The target is a MobA-like NTP transferase domain-containing protein from Pseudomonas.

Target sequence: MFALVLAAGRSRRFDGDKRKALLPCGRTLLTACLETAGKVFTETGVVLREDDEVQTLGIPSKVTIIRCKHADLGMGHSLAAGIAAALNSSADAVAILLADMPWIEPQTLRDLARLADPQRIALPMHEGQRGHPVIIGRRFWPRLLALEGDQGAKALITNNPAFCDVMNCDDPGVLRDADTRSALAIACRQHLTAGRD

Starting nanobody, numbered sequentially along the chain: EVQLVESGGGLVQPGGSLTLSCAASGFTFSIFFMAWYRQAPGKKRELVAGILDDGGTYYMDSVKGRFTISRDNAKNSVYLQMNSLRAEDTAVYYCAALDEVTTGKQYWGQGTLVTVSS

Predicted complex (target, then binder):
């Protein structure tokens, strides 16, 4: 299984580089996402912009760096670049993770990984809402390789319901992202107080 | 039965051009994804380029800007135009057909040899 963390987007609604924002544990958002993926998946790659200075991003040494030349043209280019890199592995499925979603429980990722199949798609659902990550079997990679612009995997999922395995879960982290500094602060306070008192 | 027959391989000098062709039969060509793979001596078979049923294309970075994939549904054929050829493009090139819609099965041709050498 290859985990692909998409991290080439711009932090439009976030004051500063969202990838470098600190969690209470002292790790950045990006480092936290990559470390969690590394605990679950045997291979991990991160998609970055062509001009990113990698040494400033705190990327663990075992993570494959994937540079996307056209990342500013949209998410579809970042995803296509990531899938092209996954072709160099022996993986039959790819888990697509977003770099601003560090609160997904490792057990949720493990449960999703058990559904991985080269002919199928797997995704989580929490409280009736489809979440992240999405695991996409090798059968569907040609459609991802051809993506351009700001399109993601949504059309692939919508057009192939017979091949989708939806896992209901009690993990709100599959829906939780950090779009703004205020959203990040709220999520961090909730995490610190969970399991206290 | 599915058959894929490649042609157009040969010996070419660096910087030269070749066009590979693949004639297909035994399936509904217009709804299949078509691709070219290549295998250099001692290496794994690798994807070069692909074309979807709707005409969307993709290329590996090593060939972007030099190679062009196209299809002609009326002739049940897929083509690979190879320009600015380099020694590292030397390989056996395979036509592939993917039934993405139903079975997910991939079919292969027998291959055509391309040698780029002075």
């Amino acid at each position: 299984m290859f985990a692909l963390v998409l991290a080439a987007g711009r932090s439009r609604r976030f004051d500063g580089d969202k990838r470098k924002a600190l969690l209470p544990c002292g790790r950045t958002l990006l480092t936290a996402c990559l470390e969690t993926a590394g605990k679950v998946f045997t291979e991990t790659g991160v998609v970055l912009r062509e001009d990113d200075e990698v040494q400033t991003l705190g990327i663990p040494s075992k993570v494959t760096i994937i540079r996307c030349k056209h990342a500013d043209l949209g998410m579809g280019h970042s995803l296509a670049a990531g899938i092209a890199a996954a072709l160099n592995s022996s993986a039959d499925a790819v888990a697509i993770l977003l770099a601003d979603m560090p609160w997904i429980e490792p057990q949720t990722l493990r449960d999703l990984a058990r559904l991985a199949d080269p002919q199928r798609i797997a995704l989580p659902m929490h409280e009736g809402q489809r979440g992240h990550p999405v695991i996409i079997g090798r059968r569907f990679w040609p459609r991802l390789l051809a993506l351009e612009g700001d399109q993601g995997a949504k059309a692939l999922i919508t057009n192939n319901p017979a091949f989708c395995d939806v896992m209901n879960c009690d993990d709100p982290g599959v829906l939780r992202d950090a779009d703004t500094r205020s959203a990040l602060a709220i999520a961090c306070r909730q995490h610190l107080t969970a399991g206290r008192d | 039965e599915v058959q894929l027959v490649e042609s157009g391989g040969g010996l070419v000098q660096p910087g030269g051009s070749l066009t590979l062709s693949c004639a297909a039969s035994g399936f509904t060509f217009s709804i299949f994804f078509m691709a070219w793979y290549r295998q250099a001596p001692g290496k794994k078979r690798e994807l070069v380029a692909g074309i979807l049923d709707d005409g969307g294309t993709y290329y590996m970075d090593s060939v972007k800007g030099r190679f062009t994939i196209s299809r002609d549904n009326a002739k049940n054929s897929v083509y690979l135009q190879m320009n600015s050829l380099r020694a590292e493009d030397t390989a056996v090139y395979y036509c592939a057909a993917l039934d993405e819609v139903t079975t997910g099965k991939q079919y292969w041709g027998q291959g055509t040899l391309v040698t780029v050498s002075s």

Every structure and outcome here comes from computational prediction rather than measurement.

The first candidate swaps the binder's Phe33 to Gln in CDR1 and Gly104 to Trp in CDR3, and ranks far lower than the start. Phe33 originally rests against the target's Pro142 and Arg143, while Gly104 grazes its Gln119 and Arg139. No reliable binding pose is predicted afterward. Lost aromatic packing or added bulk could be responsible.

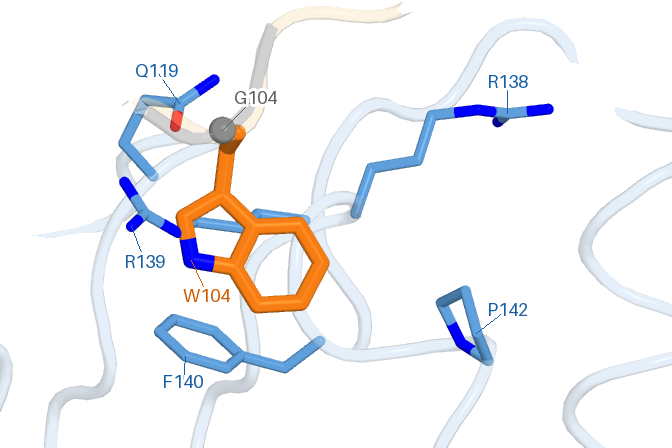
Gly104 to Trp, overlaid on the earlier pose, with the old residue gray, the new side chain orange and target residues, including Gln119 and Arg139, blue. These views use one predicted model apiece and draw its polar contacts as dashes; a bond that most other predictions lack is treated as absent in the text.

Swapping Glu100 to Ala and Thr103 to Asp, both in CDR3, makes predicted binding far weaker than the start. Glu100 has a backbone hydrogen bond to target Arg139 and a salt bridge to target Arg143, whereas Thr103 makes only glancing contact. Alanine cannot keep the salt bridge, and aspartate adds a charge nearby, so either might explain why the pose becomes uncertain.

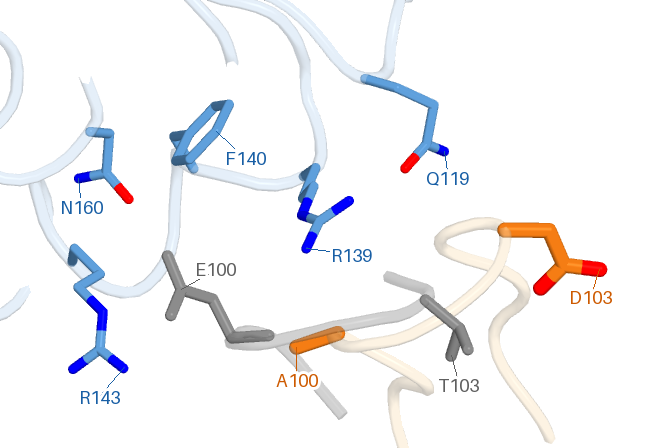
Glu100 to Ala and Thr103 to Asp, near target Gln119, Arg139 and Arg143.

With Leu52 to Ala in CDR2, the candidate ranks far worse than the start. Leucine lies against the target's Pro142 and Ala146, a nonpolar patch on a helix. Alanine is probably too short to cover it, and the complex is no longer placed with confidence.

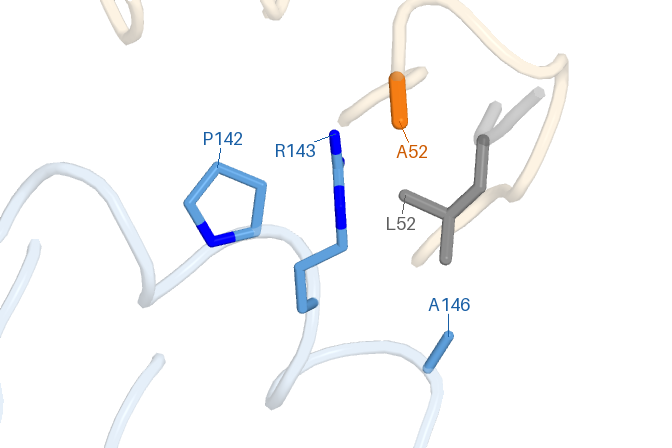
Leu52 to Ala, beside target Pro142, Arg143 and Ala146.

Tyr58 to Arg, also in CDR2, greatly underperforms the start in silico. The tyrosine contacts the target's Pro142, Leu145 and Ala146, while arginine yields no dependable pose. A flexible, charged side chain seems a poor substitute for a ring on this hydrophobic surface.

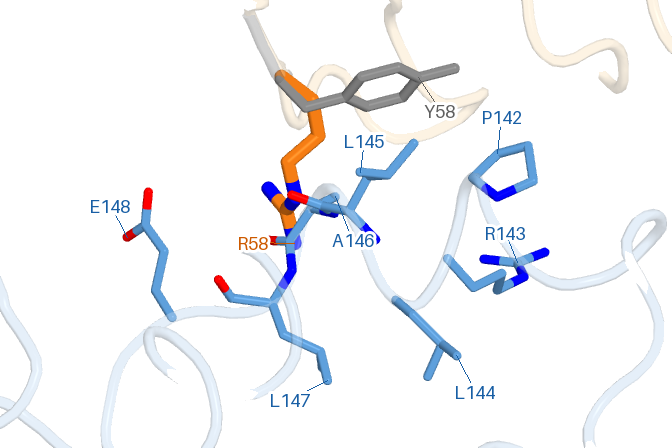
Tyr58 to Arg, overlaid on the earlier pose, with target Pro142, Leu145 and Ala146.

The next candidate combines Gly56 to Arg in CDR2 with Leu98 to Val in CDR3, and it ranks higher than the start. Where glycine has no consistent contact, Arg56 leans on target Ala146, despite lying near the like charge of target Arg143. The smaller Val98 only brushes target Pro142, which leucine packs against.

The pose also shifts. In the binder's framework, Tyr37 gains a hydrogen bond to the backbone of target Leu87, and Leu47 reaches target Ala84. Phe33 trades target Arg143 for Leu145, and Tyr58 leaves target Pro142 and Ala146. The gain may come from this reseating, and neither swap can be credited alone. Both carry forward in the best design so far.

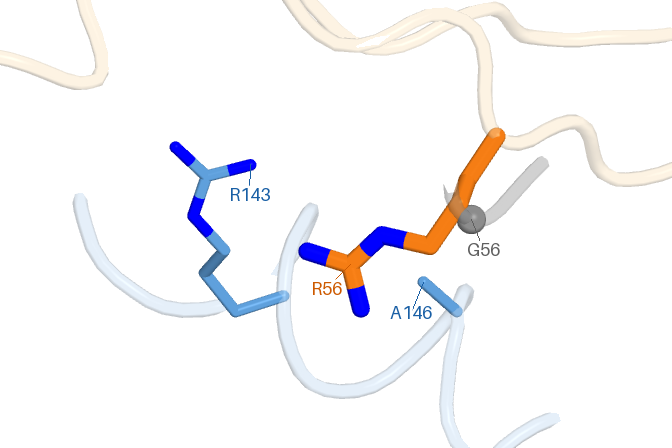
Gly56 to Arg, with target Arg143 and Ala146.

Asp53 to Glu with Tyr58 to Phe, both in CDR2, ranks far lower than this new design. Asp53 forms a salt bridge with target Arg143, and Tyr58 now sits against target Ala84 and Leu145. The swaps keep the charge and the ring, yet no convincing pose remains. The acid's length or the tyrosine's hydroxyl may matter.

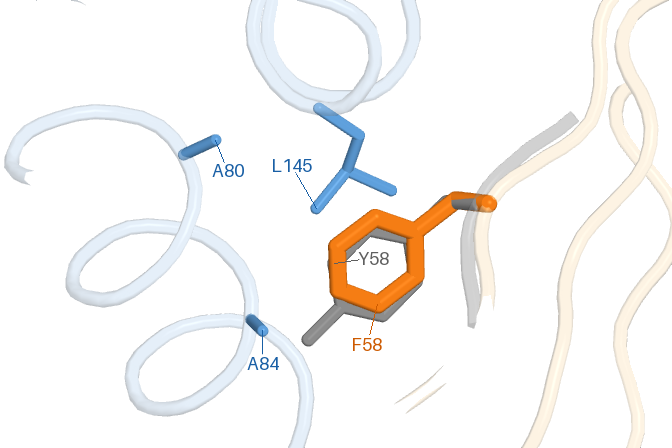
Tyr58 to Phe, among target Ala80, Ala84 and Leu145.

Val101 to Tyr in CDR3 leaves predicted binding about the same. The backbone hydrogen bond to target Arg139 persists, tyrosine adds a hydrogen bond to target Arg143, and Val98 settles against target Pro142. New hydrogen bonds often just replace bonds to water, which may explain the lack of gain. Valine stays.

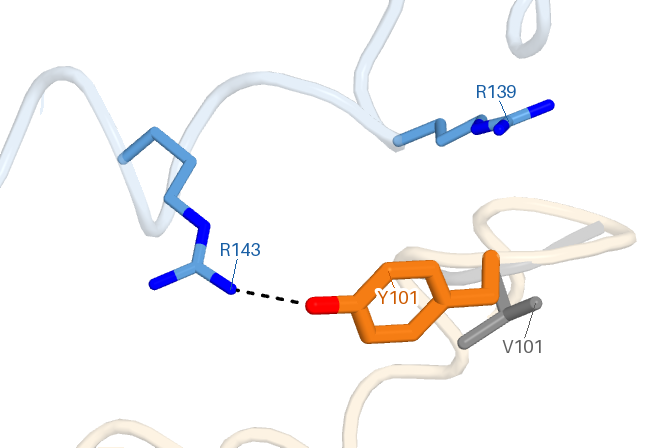
Val101 to Tyr, next to target Arg139 and Arg143.

Swapping Thr103 to Ile in CDR3 gives a candidate that ranks worse than the best design so far. Either residue only skims the target's Pro118 and Gln119, and the binder's Asp61 even gains a hydrogen bond to the backbone of target Lys69. These contacts do not explain the decline.

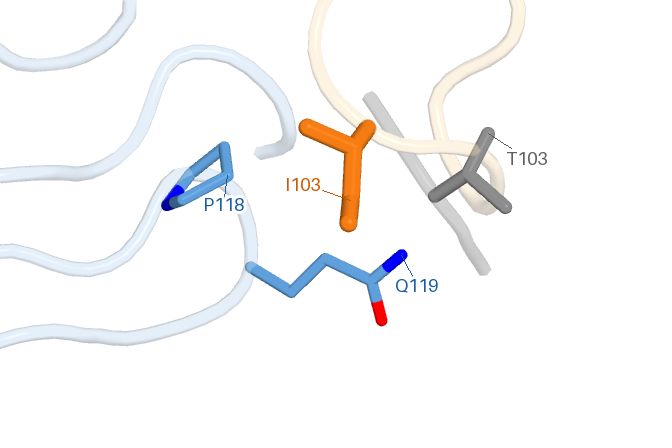
Thr103 to Ile, facing target Pro118 and Gln119.

Pairing Tyr58 to Phe in CDR2 with Thr102 to Pro in CDR3 makes predicted binding much weaker. Before the swaps, Tyr58 meets target Ala84 and Leu145, and Thr102 lightly touches target Gln119 and Arg139. Afterward the pose is unreliable. Proline may distort the loop's backbone, although both candidates lacking only the hydroxyl at position 58 fare badly. Neither isolates that loss.

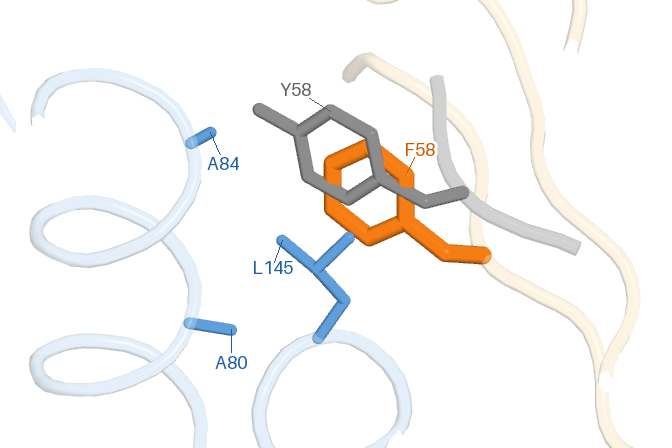
Tyr58 to Phe, with target Ala80, Ala84 and Leu145.

Gln106 to Asp in CDR3 ranks far lower than the best design so far. Glutamine hydrogen bonds to target Arg138, so an acid might seem a natural partner, but the prediction finds no trustworthy pose. Aspartate may be too short to pair well, or its charge too costly to shield from water.

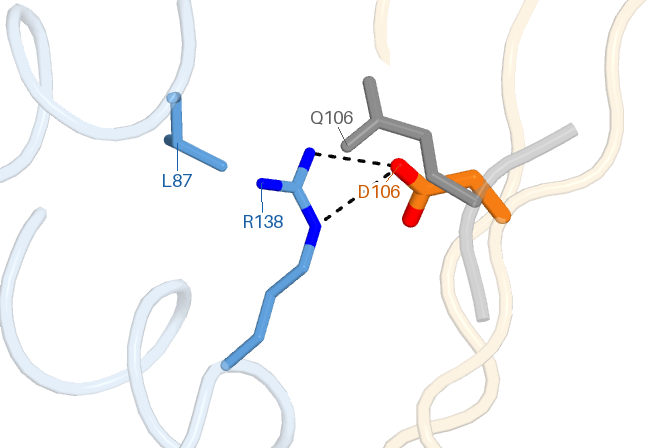
Gln106 to Asp, near target Leu87 and Arg138.

A candidate with Phe33 to Val in CDR1 and Tyr58 to Met in CDR2 underperforms in silico by a wide margin. Both original rings touch target Leu145, with Phe33 also covering target Pro142 and Tyr58 covering target Ala84. The replacements are hydrophobic, yet the pose becomes doubtful, suggesting that ring size or shape matters at one position or both.

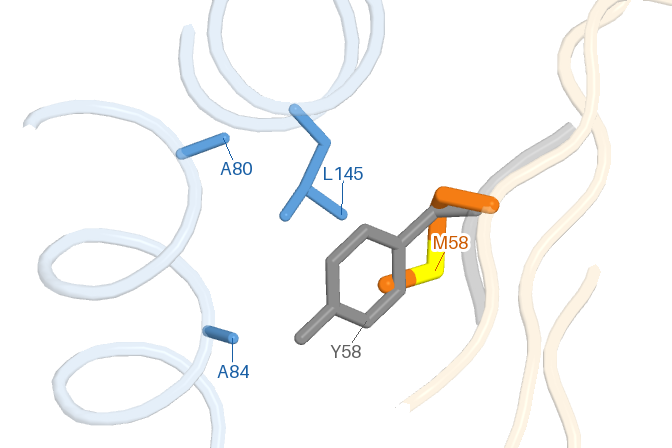
Tyr58 to Met, overlaid on the earlier pose, with target Ala80, Ala84 and Leu145.

With Gln106 to Ile in CDR3, predicted binding is stronger. The hydrogen bond to target Arg138 gives way to packing against the same residue. Arginine has a hydrocarbon stem beneath its charged tip, and a preference for nonpolar contact here would fit both this result and the aspartate one. Ile106 joins Arg56 and Val98 in the best design so far.

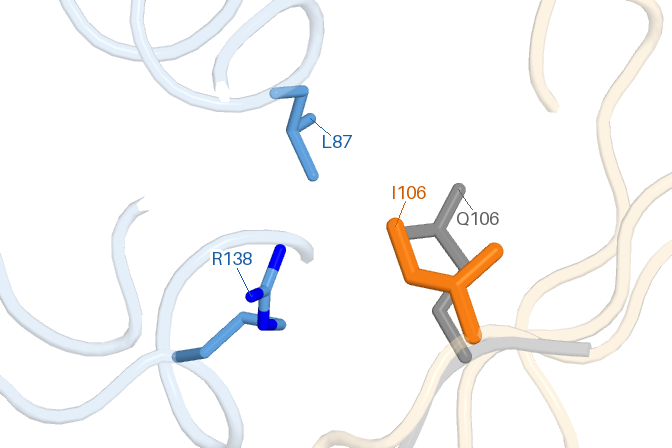
Gln106 to Ile, near target Leu87 and Arg138.

Glu100 to Ile, in the same loop, ranks far higher than that design. Isoleucine keeps the backbone hydrogen bond to target Arg139 and the packing against target Pro142, while a backbone hydrogen bond to target Arg143 replaces the salt bridge. A branched nonpolar side chain plausibly suits the proline better and avoids burying a charge. The salt bridge is dispensable here, so the earlier alanine candidate may have suffered from too little bulk or from its accompanying Asp103. Ile100 carries forward.

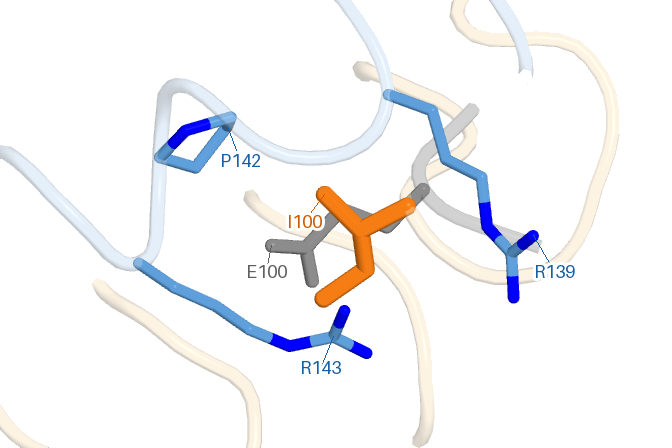
Glu100 to Ile, with target Arg139, Pro142 and Arg143.

Thr103 to Trp in CDR3 ranks far worse than the updated design. Threonine hardly contacts target Pro118 and Gln119, and tryptophan leaves the binder without a credible placement. Since isoleucine also ranks lower, the loop may need a small, neutral polar residue here, though the contacts do not show why.

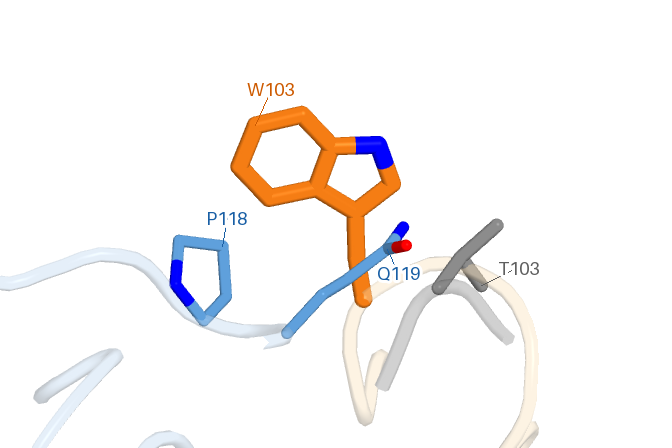
Thr103 to Trp, facing target Pro118 and Gln119.

Leu52 to Phe in CDR2, together with Thr102 to Ser in CDR3, sharply weakens predicted binding. Leu52 now nestles against target Pro142 and Arg143, while Thr102 just reaches target Gln119 and Arg139. The new pose is too uncertain to read. A rigid ring may crowd the helix, but serine's part cannot be separated.

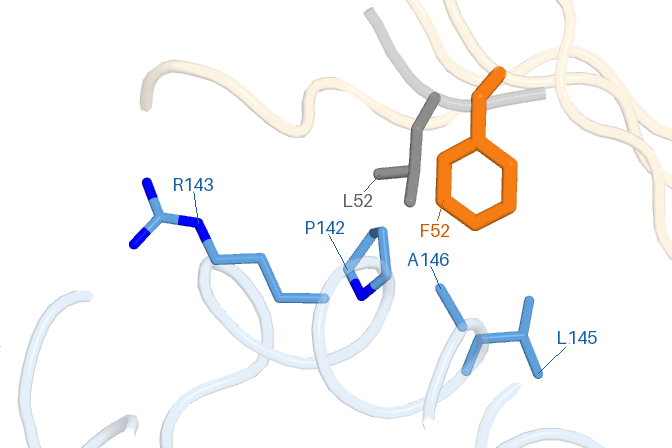
Leu52 to Phe, beside target Pro142, Arg143, Leu145 and Ala146.

Gly104 to Tyr in CDR3 ranks far lower than the best design so far. Glycine makes a backbone hydrogen bond to target Arg138, and with tyrosine no well-defined complex emerges. That close approach probably depends on glycine's small size or flexibility, which would also fit the earlier candidate carrying tryptophan here.

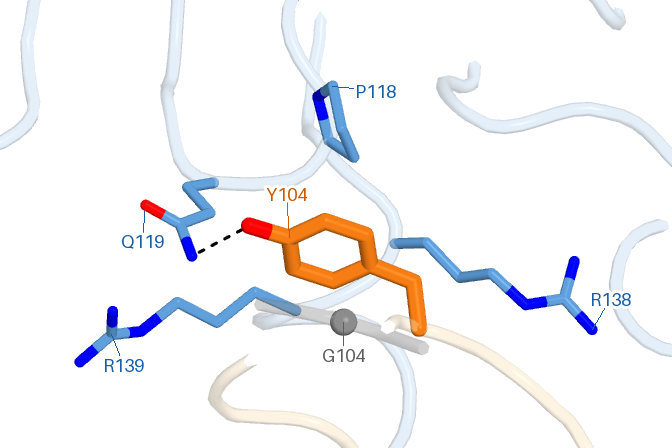
Gly104 to Tyr, with target Pro118, Gln119, Arg138 and Arg139.

The best design overall carries Gly56 to Arg, Leu98 to Val, Glu100 to Ile and Gln106 to Ile. It far outperforms the start in silico, and its interface is predicted with confidence.

Final sequence: EVQLVESGGGLVQPGGSLTLSCAASGFTFSIFFMAWYRQAPGKKRELVAGILDDGRTYYMDSVKGRFTISRDNAKNSVYLQMNSLRAEDTAVYYCAAVDIVTTGKIYWGQGTLVTVSS

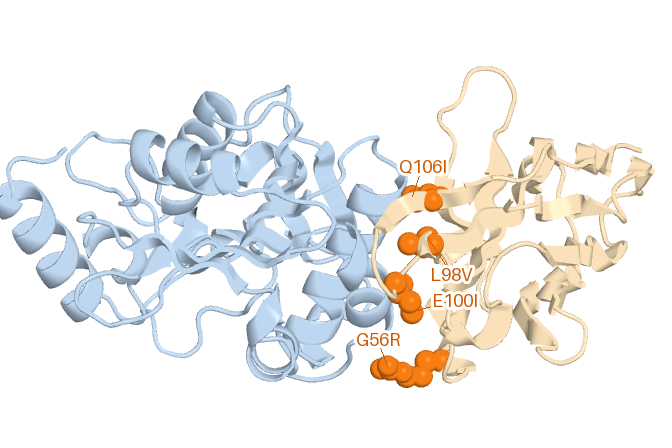
The whole final complex, with the target pale blue, the binder pale orange and the side chains that differ from the start as orange spheres.

Against this target, the predictions favor closely fitted nonpolar cover for its Pro142, Leu145 and Ala146. The binder supplies this with aromatic rings at Phe33 and Tyr58, aliphatic side chains at Leu52, Val98 and Ile100, and the long reach of Arg56. Its framework extends the interface, with Leu47 against target Ala84 and Leu87, and Tyr37 hydrogen bonding to the backbone of that leucine.

Around the target's Arg138, Arg139 and Arg143, the predictions favor backbone hydrogen bonds from binder positions 100, 101 and 104, and isoleucine over an acid at 100 and 106. Position 101 accepts valine or tyrosine. The swaps to avoid are those that shrink Leu52 to alanine, put arginine at 58 or aspartate at 106, or add bulk at Thr103 or Gly104.